# Fitting a nanobody to the glycine cleavage system H protein: substitutions at one interface

The target is the glycine cleavage system H protein from the Terrabacteria group, possibly one domain of it.

Target sequence: MNPSEFKYSEEHEWVNAENNGEVIVGITDFAADTLGDVVFVELPDVGTEVKQFAKFGEIESVKAVSDLFSPISGTIVKQNENLVSEPELVNQDAYGNGWLITISPKDLTELDTLMSSTDYTKFTESQTH

Starting nanobody (VHH): QVQLQESGGGLVQAGGSLRLSCAASRSIAVILSMNWYRQPPGMQRELVATINSAGRTNYADSVKGRFTISRDRARNTVYLQMNSLKPEDTGVYYCNALAFLLGDSDDYDYWGQGTQVTVSS

In silico complex, binder last:
Amino acid sequence: MNPSEFKYSEEHEWVNAENNGEVIVGITDFAADTLGDVVFVELPDVGTEVKQFAKFGEIESVKAVSDLFSPISGTIVKQNENLVSEPELVNQDAYGNGWLITISPKDLTELDTLMSSTDYTKFTESQTH
Amino acid sequence: QVQLQESGGGLVQAGGSLRLSCAASRSIAVILSMNWYRQPPGMQRELVATINSAGRTNYADSVKGRFTISRDRARNTVYLQMNSLKPEDTGVYYCNALAFLLGDSDDYDYWGQGTQVTVSS
Repeated sequence: MNPSEFKYSEEHEWVNAENNGEVIVGITDFAADTLGDVVFVELPDVGTEVKQFAKFGEIESVKAVSDLFSPISGTIVKQNENLVSEPELVNQDAYGNGWLITISPKDLTELDTLMSSTDYTKFTESQTH
Repeated sequence: QVQLQESGGGLVQAGGSLRLSCAASRSIAVILSMNWYRQPPGMQRELVATINSAGRTNYADSVKGRFTISRDRARNTVYLQMNSLKPEDTGVYYCNALAFLLGDSDDYDYWGQGTQVTVSS
């Protein structure tokens, strides 16, 4: 179930923007299930600037390597250091302990371009028919 | 700061039940998950149960079917219902939260002080 308070990209990243100074980013259960068992996550250094929908990192599973795309423009504030030793957290808890980065956003209005949980659910259903 | 306070520990006979509670402060922090860990005597701390913002739960194999994590969003409180307790469940139980505060705090991993659970045979 996709959290109703999050926003979602077509690249299957979620954004929690409940904290008005810093947004939290991860990948969805759908993306994690599609990838399979995650074995490596490469995240950018704190202080890196990213642009909306640009690559910020990589995620590797037993099946594939996939790029990670930022859902919002801004500056990386935190990265999940636990994923170095426990990358499987992405599969086990995609919306919690499997979080990836936090971003200090340049322009919060970029959130208006992202999908609601309802729209994202419809989007993923169209991908799996 | 997020402050976590556990309660509900104690001494119980094998086969009995306990319910642990953990209240998080009502700060403006975003809480992505609430977790229960335990540290058995002389052993490393281990994850017991987690509940995330979507309400998805996960359990250690050793407690599946006996323990239930639940959450009261209105009270910022997480519970661990522990049934069919065994002596092997003895340990200090810690509440843990993944929480993000406003401002420049680098911390995101908050721990309570722990509550002792002792299961006698």

Residues are numbered sequentially along each chain, so nanobody positions may differ from standard antibody schemes.

H protein carries reaction intermediates between the enzymes of glycine cleavage on a lipoyl arm. The site considered here combined a greasy center with a polar rim. In the starting model, the center was formed by target residues I24, W99 and T102 on strands, with G96 in a loop beside them and the aliphatic part of K78 nearby. Around it lay target residues E18, N19, D93 and N97, with P3 near the N-terminus and D29 on a helix.

All three binder loops took part. L32 in the first loop and L98, F100 and Y108 in the third covered the greasy center. S33 and N35 hydrogen-bonded to target N97, N52 hydrogen-bonded to target D93, and R56 formed a salt bridge with target D29. A54 sat against target P3, while V30 and L102 lay near target N19.

Everything below is computed: the structures are models, and a structure predictor's interface score, not a laboratory assay, decided how each candidate fared.

## 1. L98Q and L102F

It seems that L98Q with L102F, placed in the parent sequence, was predicted to be strongly unfavorable to binding, so the parent was kept. Binder L98 had lain against target G96 and W99, and L102 against target N19. The model could not place the new side chains reliably, so their contacts are unknown. One plausible factor is that glutamine put a polar amide where leucine had met tryptophan, but the pair does not separate the two effects.

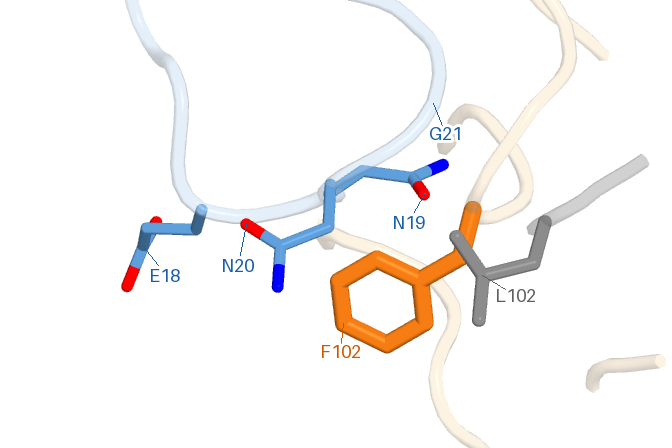
Close-up of L102F laid onto the earlier design's pose, with the old side chain in gray, the new one in orange and target residues E18, N19, N20 and G21 in blue. Here and below, any dashes link polar atoms that lie close in one sampled model; the text counts only contacts that most of the models share.

## 2. A54D and L98K

The candidate with A54D and L98K was classed as strongly affinity-reducing by the prediction, and it was not carried forward. A54 had touched target P3, and L98 had again covered target G96 and W99. Both substitutions replaced a nonpolar side chain with a charged one, which probably suited these surfaces poorly. With no dependable placement for the candidate, the damage could not be assigned to either position.

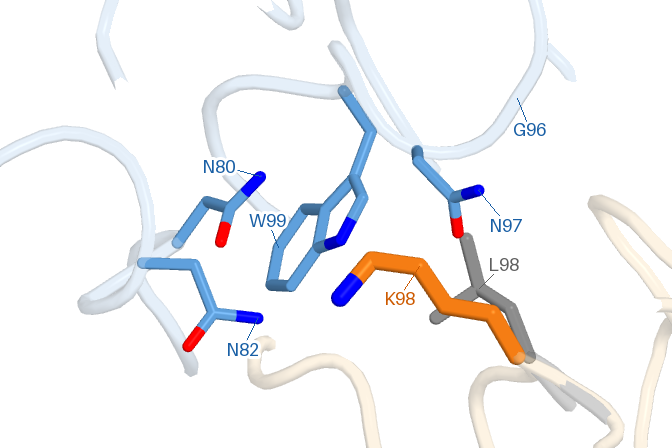
Close-up of L98K laid onto the earlier design's pose, with target residues N80, N82, G96, N97 and W99.

## 3. L32V and L101D

After L32V and L101D, the binder was predicted to hold the target much more loosely than the parent sequence did, and the parent stayed in place. L32 had rested on target I24 and W99. Valine is also greasy but smaller, so it may have filled that space less well. L101 had used its backbone, not its side chain, to hydrogen-bond to target N19, so the contacts alone do not show what aspartate cost. The modelled pose was too uncertain to settle the matter.

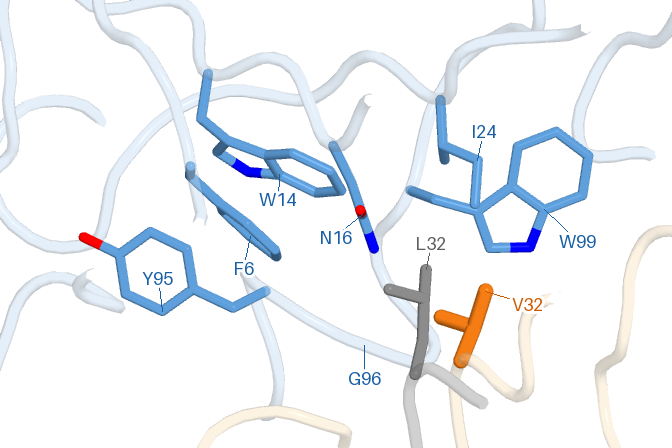
Close-up of L32V, with target residues F6, W14, N16, I24, Y95, G96 and W99.

## 4. N52H and L98N

The computed effect of N52H with L98N on target engagement was a large reduction relative to the parent sequence, which was retained. N52 had hydrogen-bonded to target D93, and L98 had packed against target G96 and W99. Asparagine at 98 exchanged a greasy side chain for a shorter, polar one, a likely handicap beside tryptophan. Whether H52 could have replaced the bond to D93 remained open, because its position was not predicted with confidence.

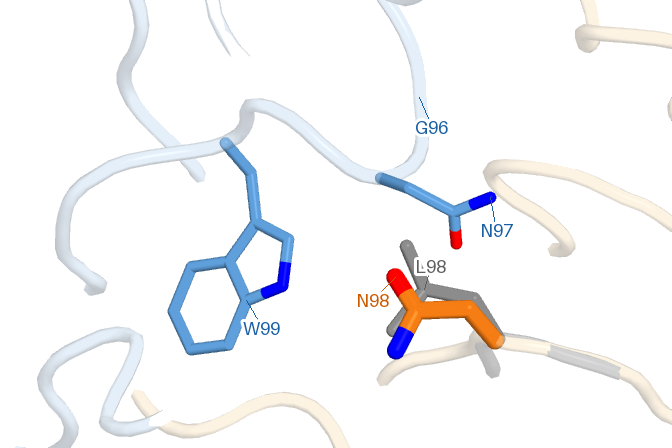
Close-up of L98N laid onto the earlier design's pose, with target residues G96, N97 and W99.

## 5. L102F and Y108L

For the candidate with L102F and Y108L, we'd expect binding to be stronger than the parent sequence's, and it became the new parent. L102 had touched only target N19; F102 reached target N19, E22 and I24. L108 kept the contacts Y108 had made with target K78 and W99. The larger aromatic surface at 102 may have helped, although the two substitutions were not tested apart.

Elsewhere, S53 gained packing on target P3 and F6, and A54 gained target Y95. V30 lost its contacts with target E18 and N19, and S33 lost its hydrogen bond to target N97. L102F had also been present in the first candidate, so that failure need not have come from position 102.

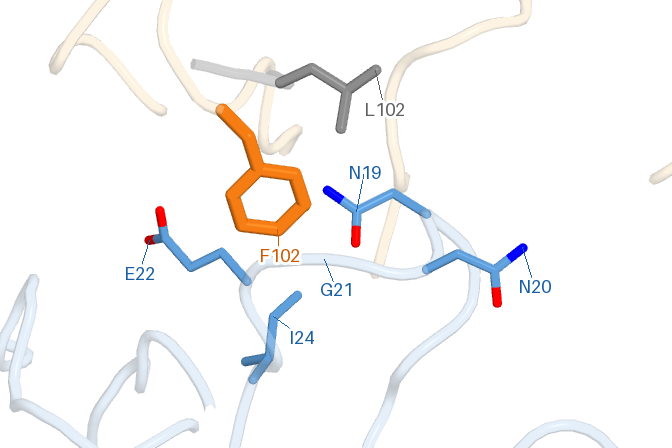
Close-up of L102F, with target residues N19, N20, G21, E22 and I24.

## 6. I28E and R56N

If I had to sum up I28E with R56N in a word, it would be "worse": the predicted loss was large, and the parent sequence did not change. I28 had made no steady contact with the target, whereas R56 had formed a salt bridge with target D29. Asparagine is neutral and could not keep that ionic pairing, which is one possible reason. The new side chains had no trustworthy pose, so the role of E28 was unclear.

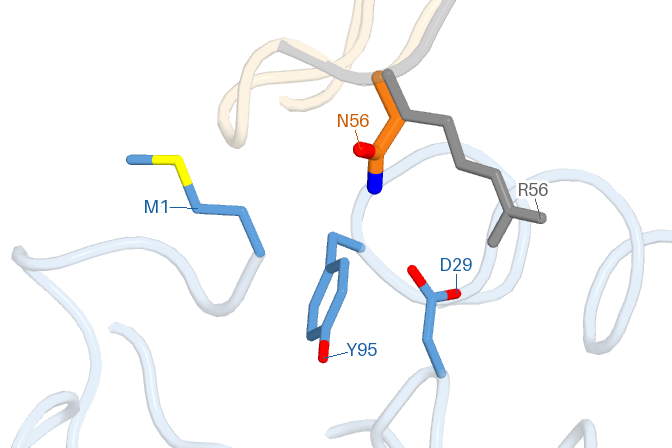
Close-up of R56N laid onto the earlier design's pose, with target residues M1, D29 and Y95.

## 7. I28E and M34W

It seems that I28E with M34W, placed in the parent sequence, was predicted to be favorable to binding, and both substitutions were carried forward. The contacts offer little explanation. E28 only grazed target N19, and neither M34 nor W34 touched the target steadily. Any benefit from position 34 would therefore have to be indirect, perhaps through the binder's own packing. The result does show that I28E could be accommodated in at least one combination.

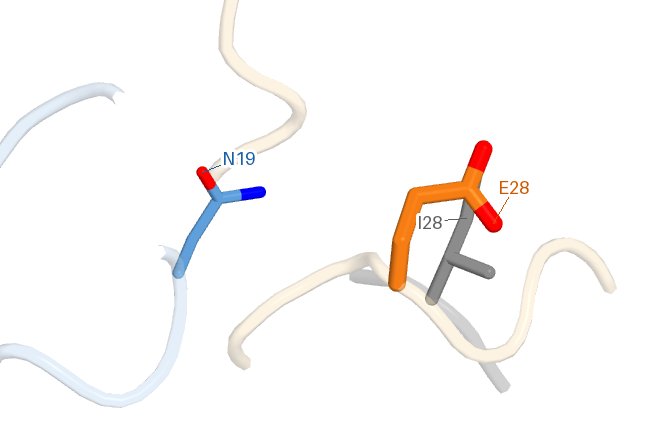
Close-up of I28E, with target residue N19.

## 8. R56N and L101T

The candidate with R56N and L101T was classed as affinity-neutral by the prediction, and the parent sequence was left as it was. The salt bridge between R56 and target D29 gave way to a hydrogen bond from N56 to the same residue. Keeping a polar partner for D29 may have offset the lost charge pairing. Position 101 had no steady target contact before or after the change. R56N was thus tolerated here, unlike in its earlier pairing with I28E, which had been tried in a different parent.

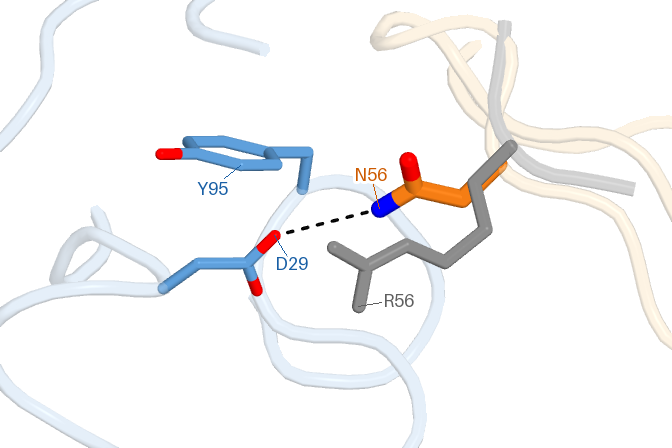
Close-up of R56N, with target residues D29 and Y95.

## 9. S53T and L98F

After S53T and L98F, the binder was predicted to hold the target much more loosely than the parent sequence did, so neither substitution was kept. S53 had been packing on target P3 and F6, and L98 on target G96 and N97. Both replacements were bulkier, and crowding is a reasonable suspicion. Phenylalanine is as greasy as leucine, so polarity cannot account for this failure at 98. The uncertain pose left the contributions of the two positions unresolved.

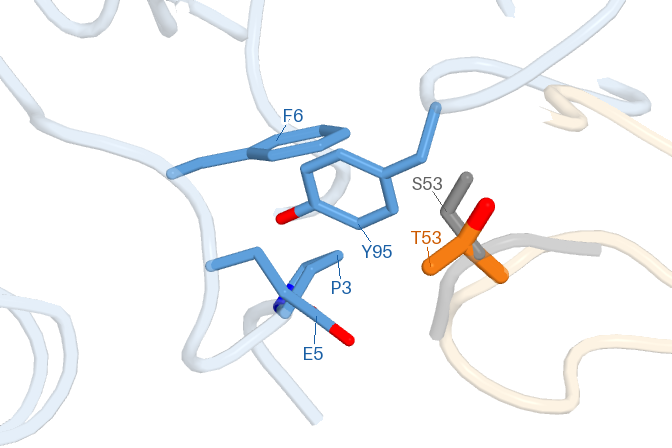
Close-up of S53T, with target residues P3, E5, F6 and Y95.

## 10. L32R and F100Y

The computed effect of L32R with F100Y on target engagement was a large reduction relative to the parent sequence, which remained in use. L32 had covered target F6, I24, G96 and W99; F100 had packed on target I24, W99 and T102. Arginine brought a positive charge into this greasy center, and tyrosine added a hydroxyl group. Either could have been costly, but no confident arrangement emerged to tell them apart.

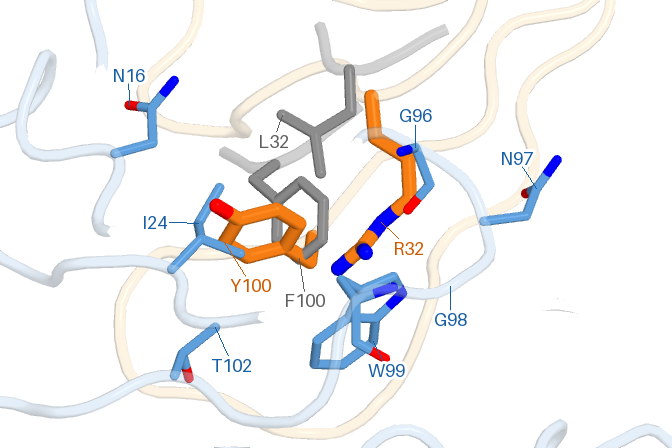
Close-up of L32R and F100Y laid onto the earlier design's pose, with target residues N16, I24, G96, N97, G98, W99 and T102.

## 11. S53T and F100V

For the candidate with S53T and F100V, we'd expect binding to be much weaker than the parent sequence's, and the parent was kept. S53 had sat against target P3 and F6, and F100 against target I24, W99 and T102. Valine is greasy but has no aromatic ring and much less surface, so it probably covered the center less completely. S53T was again present, and again its own effect was not isolated. The model gave no firm position for either new side chain.

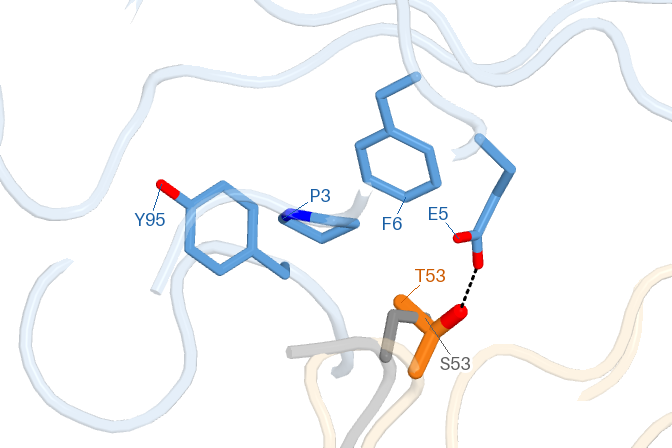
Close-up of S53T, with target residues P3, E5, F6 and Y95.

## 12. S53D and L98V

If I had to sum up S53D with L98V in a word, it would be "worse", by a wide margin in the prediction; the parent sequence stood. D53 put a negative charge where S53 had packed on target P3 and F6. V98 remained nonpolar but was smaller than the leucine that had touched target G96 and N97. Lost surface at 98 may have contributed, though the binding pose was too poorly defined to confirm it.

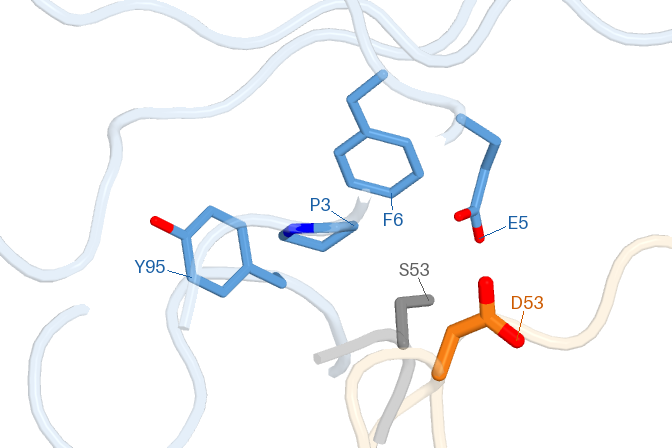
Close-up of S53D, with target residues P3, E5, F6 and Y95.

## 13. R56L and L98F

It seems that R56L with L98F, placed in the parent sequence, was predicted to be strongly unfavorable to binding, and the parent went forward unchanged. This time the new contacts could be read. L56 lost the salt bridge with target D29 and found no steady replacement, as expected for a side chain with neither charge nor polarity. F98 kept target G96 and N97 and added W99.

Nearby, A54 gained target M1, but N52 lost its hydrogen bond to target D93 and L108 lost target K78. The extra aromatic contact at 98 evidently did not offset whatever else was lost.

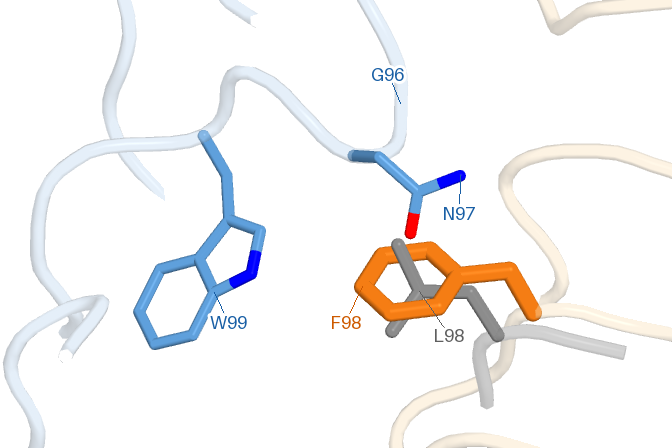
Close-up of L98F, with target residues G96, N97 and W99.

## 14. S53Q and L98V

The candidate with S53Q and L98V was classed as strongly affinity-reducing by the prediction, and it was set aside. Q53 was longer than the serine that had packed on target P3 and F6, so it may have been difficult to fit. V98 again offered less surface than leucine toward target G96 and N97. The model did not settle on a pose, and the pairing leaves the responsible position uncertain.

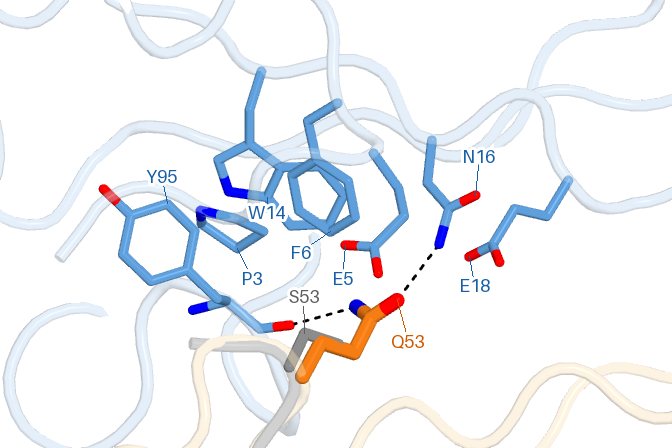
Close-up of S53Q, with target residues P3, E5, F6, W14, N16, E18 and Y95.

## 15. L32I and L98E

After L32I and L98E, the binder was predicted to hold the target much more loosely than the parent sequence did, and the parent was retained. L32 had touched target F6, I24, G96 and W99, while L98 had touched target G96 and N97. Isoleucine is about as large and greasy as leucine but differently branched; glutamate introduced a negative charge. The charge seems the more obvious liability, but without a dependable pose that remains an inference.

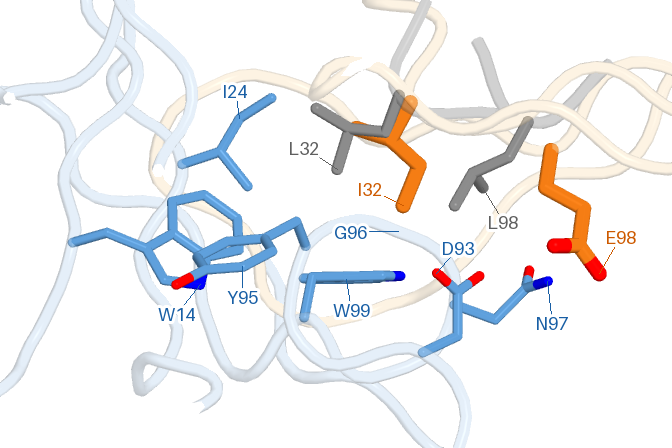
Close-up of L32I and L98E laid onto the earlier design's pose, with target residues W14, I24, D93, Y95, G96, N97 and W99.

## 16. A54R and R56N

The computed effect of A54R with R56N on target engagement was a large reduction relative to the parent sequence, which was not replaced. A54 had packed on target P3 and Y95, and R56 had paired with target D29. Arginine at 54 was far larger than alanine and charged, so it may have fitted this small contact badly. R56N had been tolerated beside L101T, which shifts suspicion toward A54R without proving it. Neither new side chain could be placed confidently.

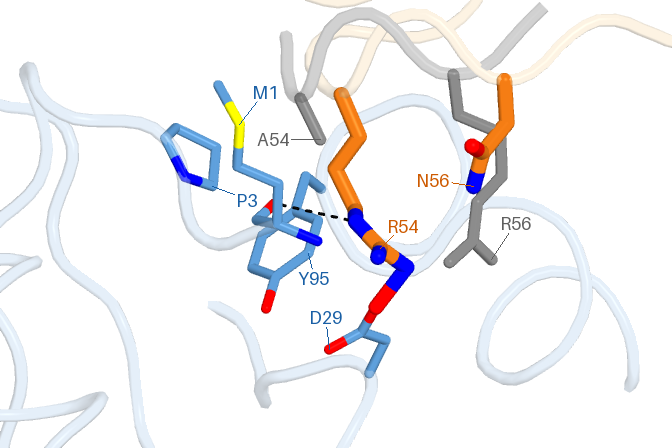
Close-up of A54R and R56N, with target residues M1, P3, D29 and Y95.

## 17. R56N and D109H

For the candidate with R56N and D109H, we'd expect binding to be stronger than the parent sequence's, and it became the new parent. The salt bridge from R56 to target D29 was gone. In its place, N56 hydrogen-bonded to the backbone of target M1 and packed on that residue. H109 made only marginal contact with target N82 and N97, where D109 had made none.

The surroundings shifted too. S33 gained a hydrogen bond to target D93, N35 gained one to target N97, and T50 packed on D93. V30 lost target I24, and S53 lost its packing on target P3 and F6. The added polar contacts may explain the gain, but the two substitutions cannot be credited separately.

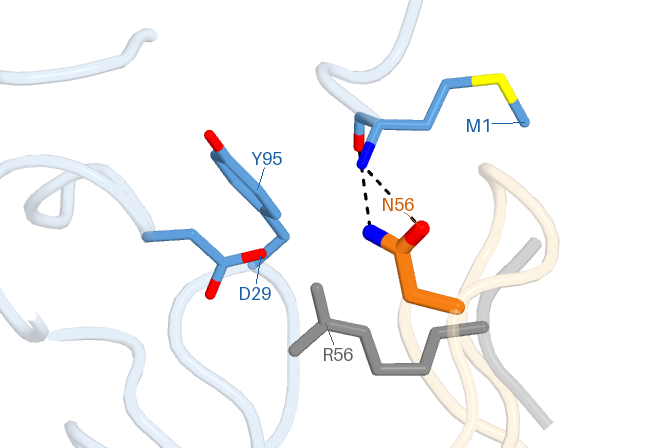
Close-up of R56N, with target residues M1, D29 and Y95.

## 18. S105Q and L108I

If I had to sum up S105Q with L108I in a word, it would be "worse": the predicted drop was large, and the parent sequence was kept. S105 had made only slight contact with target K78, while L108 had packed on target K78 and W99. Isoleucine is as greasy as leucine, so its different shape may have mattered, or the longer, polar Q105 may have interfered. The model offered no reliable pose to distinguish these possibilities.

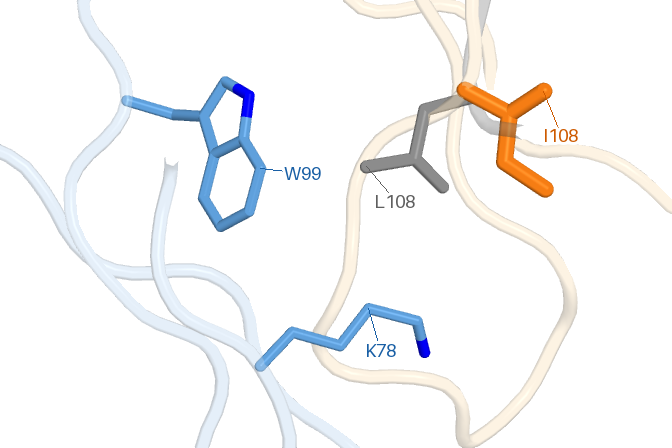
Close-up of L108I laid onto the earlier design's pose, with target residues K78 and W99.

## The best design

The best design overall was the parent sequence reached with R56N and D109H. Relative to the starting nanobody it carried I28E, M34W, R56N, L102F, Y108L and D109H, and it was predicted to bind far better, with a confidently modelled interface.

Final sequence: QVQLQESGGGLVQAGGSLRLSCAASRSEAVILSWNWYRQPPGMQRELVATINSAGNTNYADSVKGRFTISRDRARNTVYLQMNSLKPEDTGVYYCNALAFLFGDSDDLHYWGQGTQVTVSS

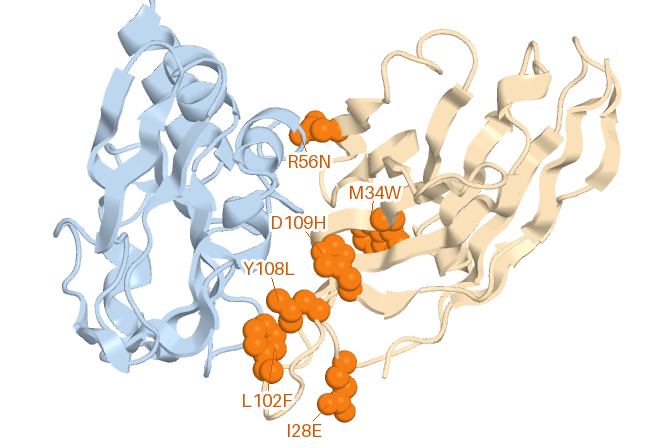
The whole final complex, with the target in pale blue, the binder in pale orange and the side chains that differ from the start shown as orange spheres.

## What this target wants from a binder

The predictions favor a greasy core built from binder L32, L98, F100, F102 and L108, facing target I24, G96 and W99 and their neighbors. At 98, leucine was the only residue that served: polar, charged, smaller and aromatic replacements all appeared in candidates that fell far behind, though always with a second substitution. L32 and F100 also look worth keeping, since even closely related side chains there accompanied large losses. At 102, phenylalanine covered more of the target than leucine did. At 108, leucine worked in place of tyrosine, while isoleucine failed alongside S105Q.

Near the target's N-terminus, small side chains are the safer choice. Every candidate that enlarged S53 or A54 was predicted to do much worse, but none isolated those positions. Position 56 favors a polar side chain: arginine could pair with target D29, and asparagine could bond to D29 or to the backbone of M1, whereas leucine found no steady contact. Asparagine still depended on its partners, failing beside I28E and beside A54R.

At the polar rim, S33 and N35 are worth preserving for their hydrogen bonds to target D93 and N97. The gains that came with I28E, M34W and D109H are less instructive, because those residues made little or no direct contact. The main things to avoid are charge or lost surface in the greasy core, bulk at 53 and 54, and the assumption that one extra contact will make up for a disturbed interface.